# Editing a minibinder against a Planctomycetota heme oxygenase

The target was a staphylobilin-producing heme oxygenase from a Planctomycetota bacterium, possibly just one domain of the protein. Its site combined a largely hydrophobic surface of helices and strands with a neighboring loop rich in proline and basic residues.

Target sequence: MFIVMNRFQVTPGREQDFMDAFMGRARAIDSVPGFLGLDMLKPQGAGAFISLTRWASEEDFVAWTKSDAFKQGHARRHPGMFQGPPVLEQYQVFDSTFEKGD

Starting minibinder, 94 residues: MSTARLFIERRDGDEIDPVDREVPVTSEEDLLASATVMAANFNAWLGEPIIYTFEEIERDGNVIRYRVTPEKYDESGTELVPVDQRARLIVTLQ

A model of the two together, with the target as the first chain:
């Protein structure tokens, strides 16, 4: 299992706008091969919002970045939403209690 | 350490490398995928719905140069059209 996190530095006062924009998304990723799920994380205190995506393999994530689903998911404008570019992190899962992550 | 450096020319003349990370040396495709997401992140920050594709144009040892094609969907959401933006991607495999 391969995990990708994107950390969003949401502009103070735009948090609800970010959540609304995300919840209204086209959801093209939901049908992508090897996509296992997405969690959108709201910080409990200070910190970034995080999209956490789970993939069956790194190859499935790579294929998604080349797909029309990726292009459609990133076609929207959100001027002033972020204080800087979101930060990408990638992880190989070395141990998991989730059956699909084995 | 393998790196991907994406250079995007902005209206203000700024060049920015939004990808500077170590990746496993075994996956050029993962470097390109990472560059793709980081380019999307850069444009999400600036509020520009620009999508990038990469085409290898030169390979000199472990240094690979890519043509970067910036596009966006038209107002109908059905057709990708060119964007007037200069960008380049340089990958160094290690």
């Amino acid at each position: 299992m391969f995990i990708v996190m994107n950390r969003f530095q949401v502009t103070p006062g735009r948090e609800q706008d970010f959540m609304d924009a995300f919840m209204g998304r086209a959801r093209a990723i939901d049908s992508v091969p090897g996509f296992l799920g997405l969690d959108m994380l709201k910080p409990q205190g200070a910190g970034a919002f995080i999209s956490l995506t789970r993939w069956a393999s790194e190859e499935d994530f790579v294929a998604w970045t080349k797909s029309d689903a990726f292009k459609q998911g990133h076609a929207r404008r959100h001027p002033g939403m972020f204080q800087g570019p979101p930060v990408l992190e990638q992880y190989q899962v070395f141990d998991s209690t989730f059956e699909k992550g084995d | 350490m393998s790196t991907a450096r994406l250079f995007i020319e902005r209206r203000d003349g700024d060049e920015i490398d939004p990808v500077d990370r170590e990746v496993p040396v075994t996956s050029e495709e993962d470097l390109l995928a990472s560059a793709t997401v980081m380019a999307a992140n850069f444009n999400a920050w600036l509020g520009e719905p620009i999508i990038y594709t990469f085409e290898e144009i030169e390979r000199d040892g472990n240094v690979i140069r890519y043509r970067v094609t910036p596009e966006k969907y038209d107002e109908s959401g059905t057709e990708l059209v060119p964007v007037d933006q200069r960008a380049r991607l340089i990958v160094t495999l290690q």

At the start, the binder's first helix supplied most of the interface. Its A33, T36, V37 and A40 lay against a target surface that included F61, V62, T65, F70 and L88, while its N41, A44 and W45 met the target loop from F82 to P86. All structures and outcomes here are model predictions, not measurements.

## Round 1: N41L

The predicted consequence of N41L was weakened binding. In the binder's first helix, N41 had hydrogen-bonded to target N6 and to the backbone of target P86. Leucine still fitted against the target's N6, F8 and P86, but its side chain cannot form hydrogen bonds, and the added packing apparently did not make up for them. The edit was dropped.

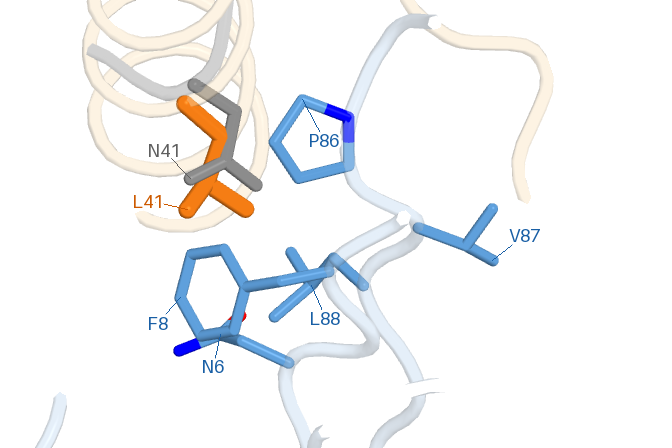
N41L, with the old side chain in gray, the new one in orange, and target N6, F8, P86, V87 and L88 in blue. These views use one predicted model apiece and draw its polar contacts as dashes; the text goes by what most predictions agree on, which may be fewer bonds.

## Round 2: S34T, V37K, F42W

Introduced together into the first helix, S34T, V37K and F42W gave a severely compromised predicted affinity. The model could not place the variant reliably. Binder V37 had nestled among target F61, F70 and L88, so burying a charged lysine there was a plausible cause. However, binder S34 had hydrogen-bonded to target Q90 and binder F42 had grazed target P85, and those edits could have contributed. None was kept.

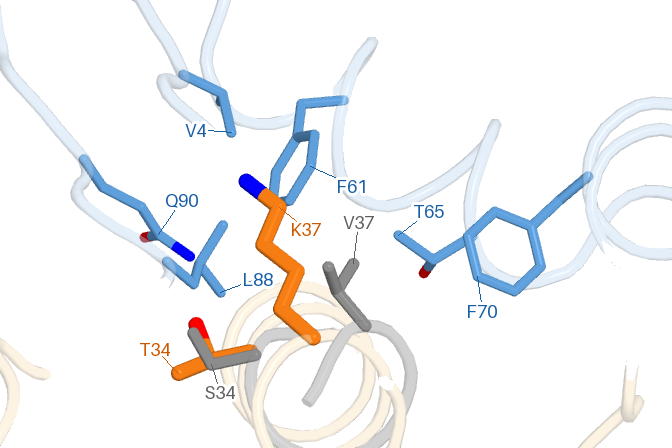
V37K and S34T laid onto the earlier design's pose, near target F61, F70, L88 and Q90.

## Round 3: A33Q

In the A33Q variant, predicted recognition of the target was far poorer. Binder A33, in the first helix, had pressed its methyl group against the target helix at V62 and T65. With glutamine, no dependable arrangement of the complex emerged. The helices probably approached too closely to admit a long polar side chain, and alanine stayed.

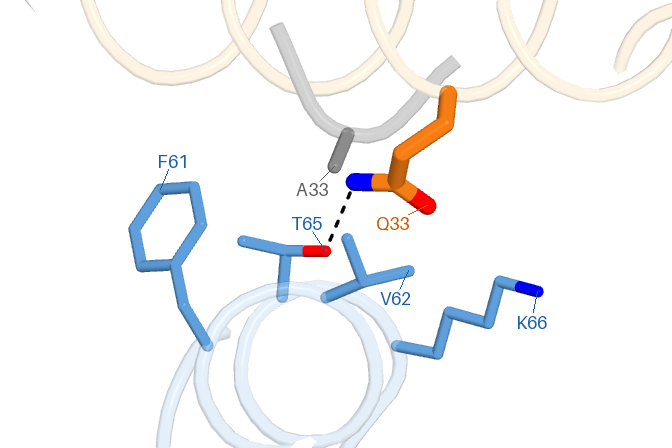
A33Q beside target F61, V62, T65 and K66.

## Round 4: S34Y, P49D, I51V

Per the model, S34Y, P49D and I51V probably left recognition of the target intact. In the binder's helix, Y34 exchanged serine's hydrogen bond to target Q90 for one to target E58, while resting against Q90. The binder's loop residue D49 lay along target A75, R76 and R77, and V51 in its third strand still touched target K71. These positions seemed accommodating, but with no clear gain the edits were set aside.

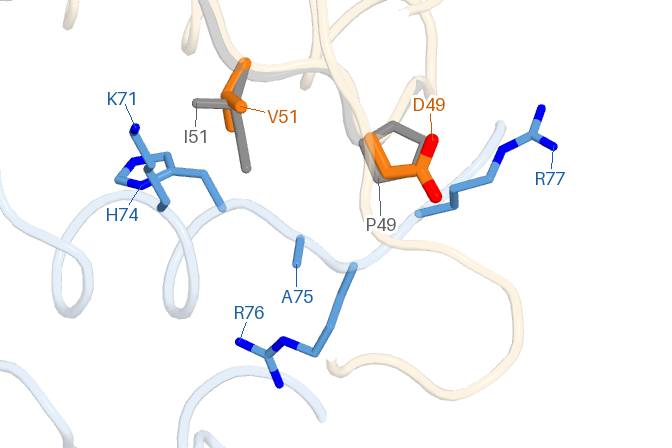
P49D and I51V near target K71, H74, A75, R76 and R77.

## Round 5: N41T

The call for N41T was that predicted binding went sharply down. The variant had no trustworthy placement on the target. Threonine is polar, but it is shorter than asparagine and branches near the backbone, so it probably could not bridge target N6 and the P86 backbone. Taken with N41L, this suggested that the position needed asparagine's combination of reach and hydrogen bonding. Binder N41 was retained.

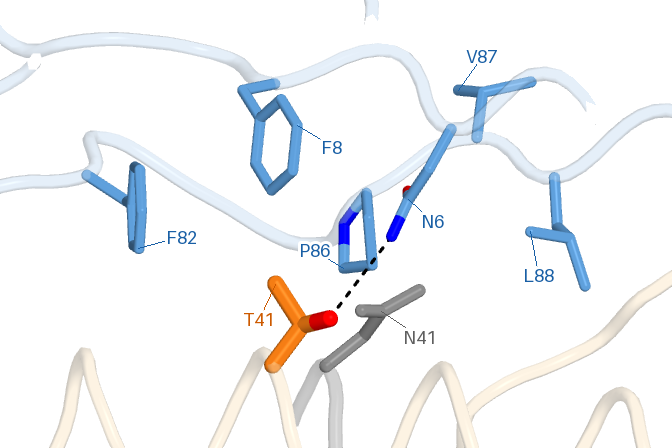
N41T among target N6, F8, F82, P86 and L88.

## Round 6: R21M, E29D, S34K

The computed consequence of R21M, E29D and S34K was preserved binding. In the binder's helix, D29 formed a salt bridge with target K66, which glutamate had only brushed, and K34 maintained the hydrogen bond to target Q90. M21, in the binder's second strand, made no lasting contact, like the arginine before it. Some packing on target E58 and F61 disappeared, perhaps offsetting the salt bridge. The edits were not carried forward.

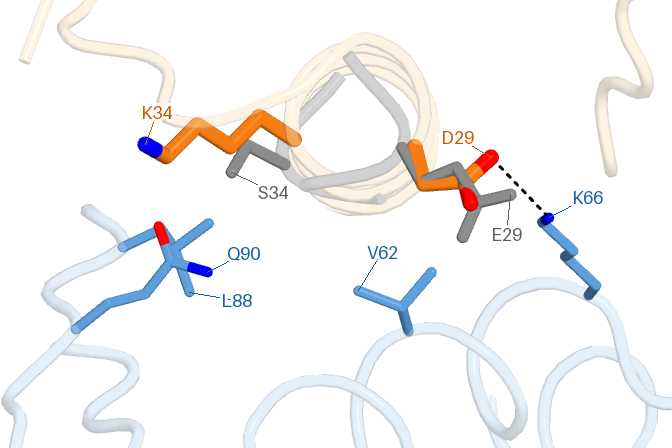
S34K and E29D with target V62, K66, L88 and Q90.

## Round 7: A44D

Introduced into the binder, A44D compromised the predicted affinity. A44 sat late in the first helix against target F82, and aspartate kept that contact. The penalty probably came from the chemistry of the pairing: a carboxylate beside a phenyl ring loses water without gaining a charged partner. The edit was discarded.

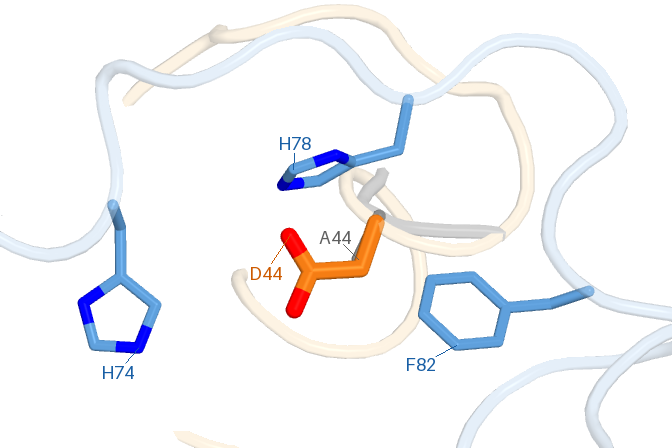
A44D beside target H74, H78 and F82.

## Round 8: A40Q

In the A40Q variant, modelled recognition of the target was intact. Glutamine preserved this helix position's packing on target F70 and H74 and added hydrogen bonding to target R77. Binder position 40 evidently had room for a side chain that position 33 had not accepted. The new bonds brought no clear benefit, perhaps because they only replaced bonds to water, and the edit was not kept.

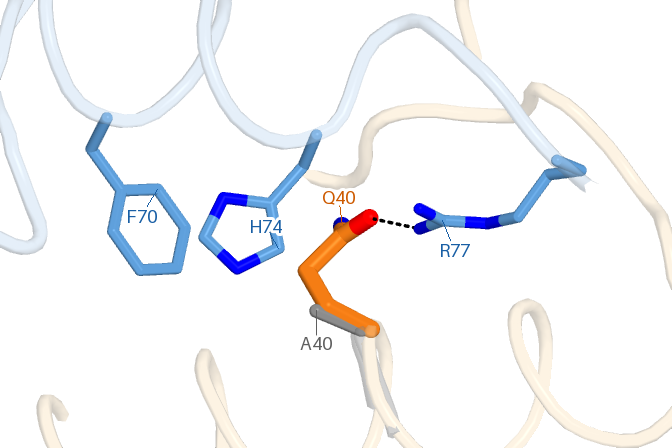
A40Q with target F70, H74 and R77.

## Round 9: A33V

Per the model, A33V probably impaired recognition of the target severely. No well-defined complex was obtained. Because valine is nonpolar, the glutamine result now looked more like a problem of size than of polarity. Even a small branched side chain seemed too much for the space against target V62 and T65, so the binder kept A33.

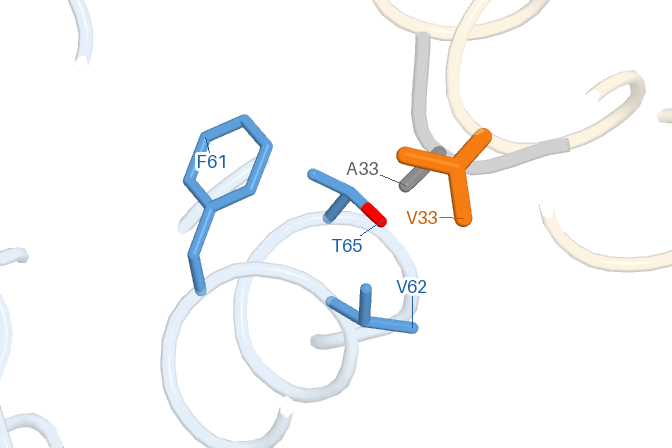
A33V facing target F61, V62 and T65.

## Round 10: R21G, A33F, Y73R

For R21G, A33F and Y73R, the call was that predicted binding fell steeply. The binder's position became uncertain. A phenyl ring at binder position 33 fitted the crowding explanation, although it was not tested alone. Glycine might also have loosened the binder's second strand, and Y73R removed a fourth-strand ring that had rested on target K71, Q72 and A75. All were dropped.

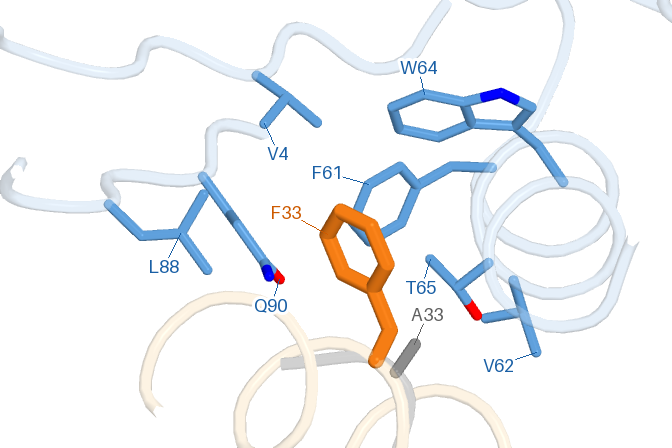
A33F laid onto the earlier design's pose, near target F61, V62, W64 and T65.

## Round 11: G47K

The predicted consequence of G47K was greatly weakened binding. G47, in the loop after the binder's first helix, had only skimmed target R77, H78 and P79, and the variant could not be positioned with confidence. Such light contacts did not explain the loss. The turn may have required glycine's backbone freedom, or lysine may have been repelled by the target's basic loop. Glycine stayed.

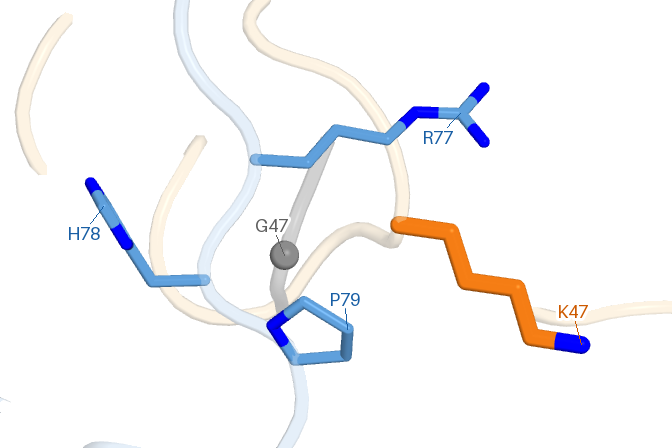
G47K laid onto the earlier design's pose, beside target R77, H78 and P79.

## Round 12: E29D, S34Q, I51D

Introduced into the binder, E29D, S34Q and I51D lowered the expected affinity. In the binder's helix, D29 only grazed target V62, and Q34 kept the hydrogen bond to target Q90. D51, in its third strand, gained a salt bridge with target K71, while binder Y73 lost contact with target A75. The contacts gave no clear explanation, though aspartate generally suits a strand less well than isoleucine. The starting sequence remained the best design so far.

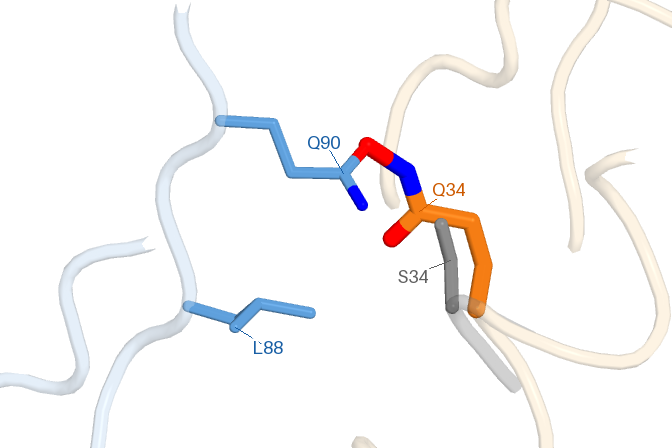
S34Q near target L88 and Q90.

## Round 13: D30L

In the D30L variant, predicted recognition of the target was better. D30, early in the binder's first helix, had held its negative charge close to target E58. Leucine packed against E58 and also reached target F2 and F61. Relief of repulsion and new hydrophobic contact probably both helped, even though binder A40 slipped away from target F70. This variant became the best design so far.

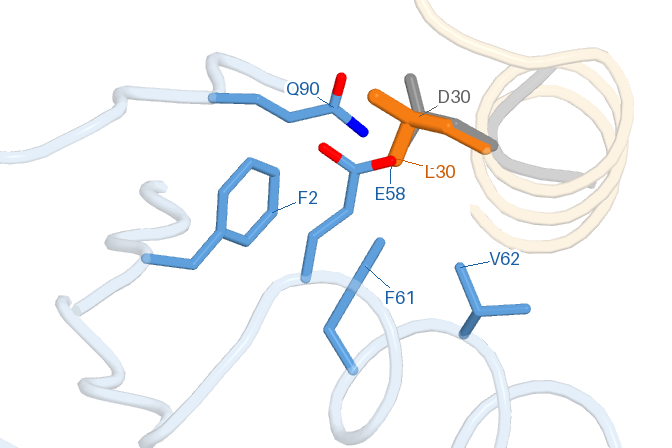
D30L among target F2, E58, F61, V62 and Q90.

## Round 14: A33V

Per the model, adding A33V to the D30L design probably impaired recognition of the target drastically. As in round 9, no reliable complex emerged. Leucine one helical turn away apparently did nothing to ease the tight fit against target V62 and T65. Only D30L was carried forward.

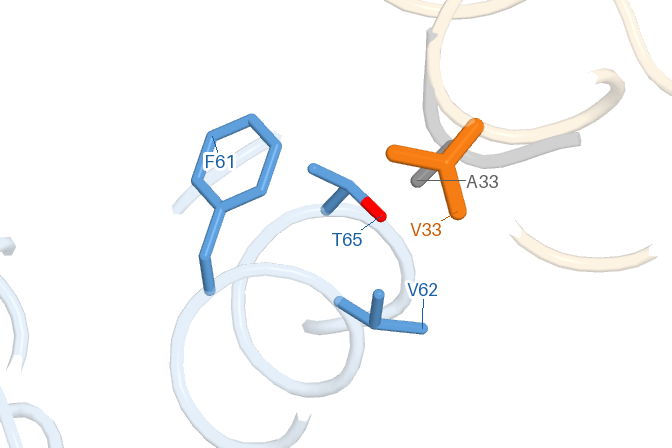
A33V next to target F61, V62 and T65.

## Round 15: R21Q, L31A, P49D

The call for R21Q, L31A and P49D was that predicted binding went strongly up. Q21, in the binder's second strand, hydrogen-bonded to the backbone of target P86, whereas arginine had made no stable contact. Nearby, binder V23 settled on target L88 and binder T26 hydrogen-bonded to target E58. Binder A40 also regained target F70.

Neither A31 in the binder's helix nor D49 in its loop held a steady contact, and binder I51 and Y73 gave up packing around target K71, Q72 and A75. The binder appeared to have shifted toward its second strand, possibly helped by the smaller side chain at position 31. No single edit could be credited, and all three joined D30L in the best design so far.

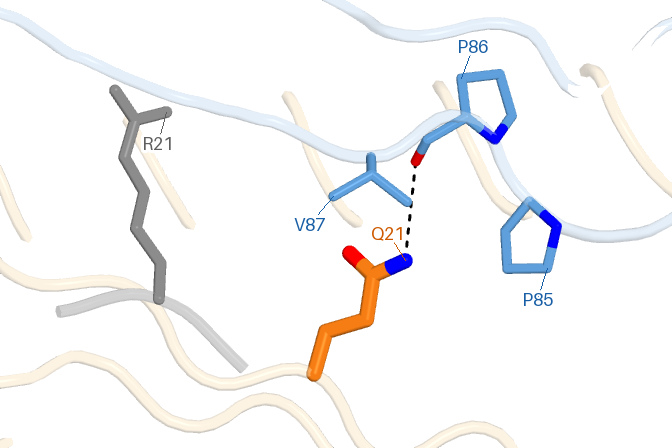
R21Q with the old binder laid onto the new pose, near target P85, P86 and V87.

## Round 16: E15R

The modelled consequence of E15R was preserved binding. Neither glutamate nor arginine at this second-strand position engaged the target consistently, so the charge reversal was probably too remote to matter. Binder L30 lost its contact with target Q90 at no evident cost. The edit was not adopted.

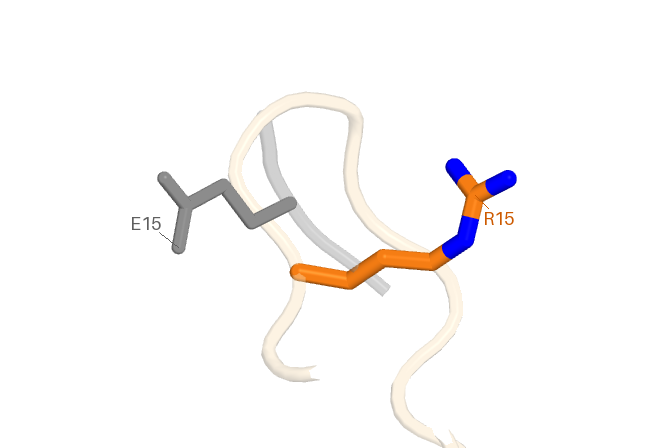
E15R, with no target residue close enough to be drawn.

## Round 17: W45N

Introduced at the end of the binder's first helix, W45N compromised the computed affinity. Tryptophan had spread across target F82, Q83, G84 and P85. Asparagine still touched F82 and hydrogen-bonded to the target backbone at G80, M81 and F82. Elsewhere, however, binder V23 and V37 left target L88, and binder N41 lost its bond to target N6. New bonds at the loop apparently could not replace the broad ring and these central contacts. W45 was retained.

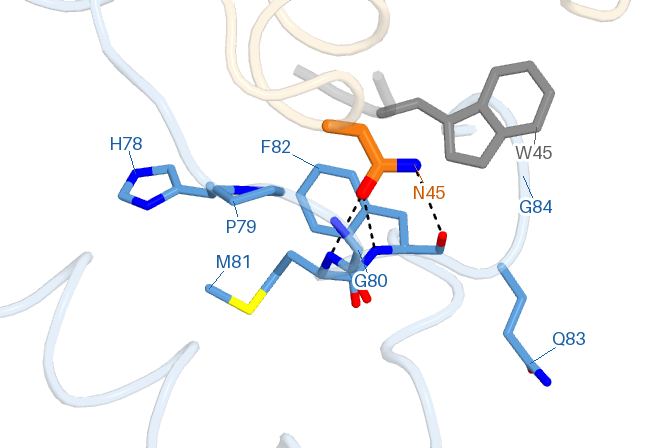
W45N along target residues H78 to G84.

## Round 18: V37I

In the V37I variant, predicted recognition of the target was intact. In the middle of the binder's helix, isoleucine maintained valine's contacts with target F61, F70 and L88 and also reached target W64 and T65. Binder A40 lost its packing on target F70. The pocket seemed to accept an extra carbon without rewarding it, and valine stayed.

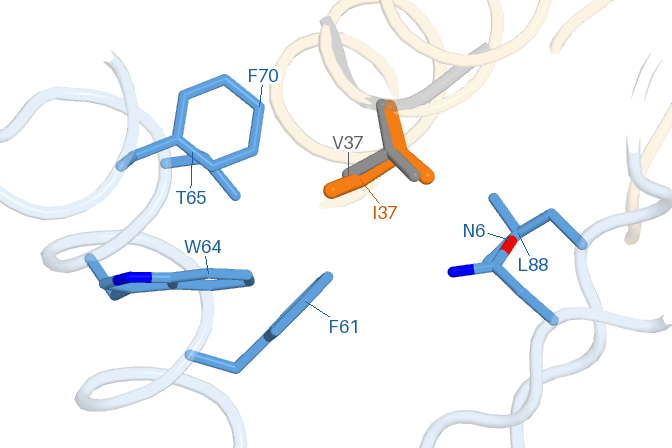
V37I among target F61, W64, T65, F70 and L88.

## Round 19: F42W, A44S, E48F

Per the model, F42W, A44S and E48F probably impaired recognition of the target. In the binder's helix, W42 lay more firmly on target P85 than phenylalanine had, but S44 lost alanine's contact with target F82. Binder F48, in the following loop, made a backbone hydrogen bond with target R77. A cost from polarity at position 44 would agree with A44D, although the other edits could not be excluded. None was kept.

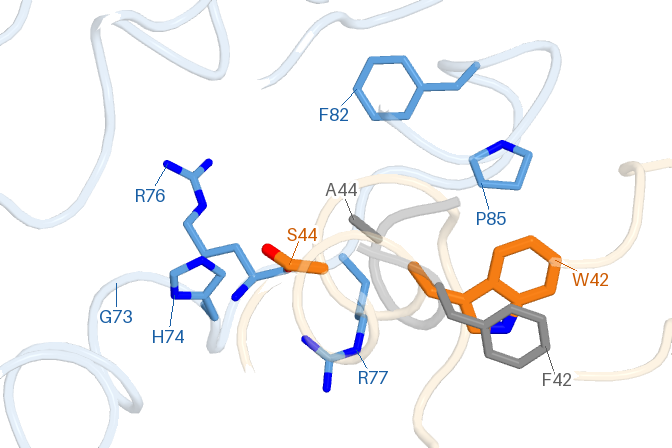
A44S and F42W near target H74, R76, R77, F82 and P85.

## The resulting design

The best design overall came from round 15. It carried R21Q, D30L, L31A and P49D, had a confidently modelled interface, and was predicted to bind far better than the start.

Final sequence: MSTARLFIERRDGDEIDPVDQEVPVTSEELALASATVMAANFNAWLGEDIIYTFEEIERDGNVIRYRVTPEKYDESGTELVPVDQRARLIVTLQ

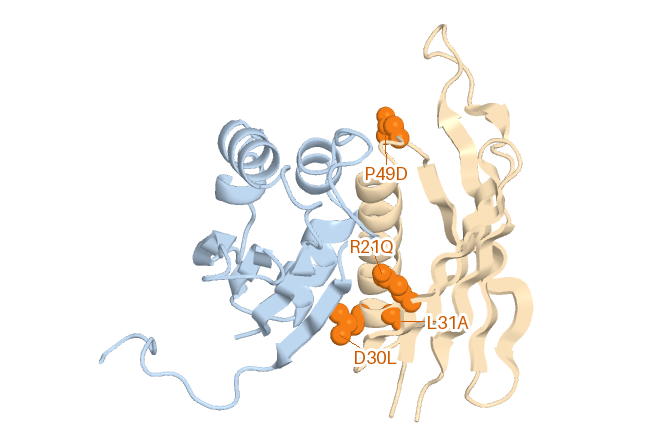
The whole final complex, with the target in pale blue, the binder in pale orange, and side chains that differ from the start as orange spheres.

## What this target wants from a binder

The predictions favored a closely fitted helix with a mostly nonpolar face. That meant leucine at binder position 30 against target F2, E58 and F61, alanine at 33 against target V62 and T65, and valine or isoleucine at 37 among target F61, F70 and L88. Farther along, they favored asparagine at 41 to bond with target N6 and the P86 backbone, alanine at 44 against target F82, and tryptophan at 45 across the adjoining loop.

The best design also engaged the target through its second strand and the following loop, with binder Q21, V23 and T26 meeting target P86, L88 and E58, respectively. That arrangement arose from combined edits. Binder position 40 tolerated glutamine, and position 34 accepted tyrosine or lysine alongside other edits.

The predictions argued against enlarging binder A33, replacing N41 or W45, putting lysine in place of G47, and placing an acid beside target E58 or F82. A charge at binder position 37 was also suspect. Extra hydrogen bonds and salt bridges around the rim did not reliably improve predicted binding, so the close central fit appeared to be the first thing to protect.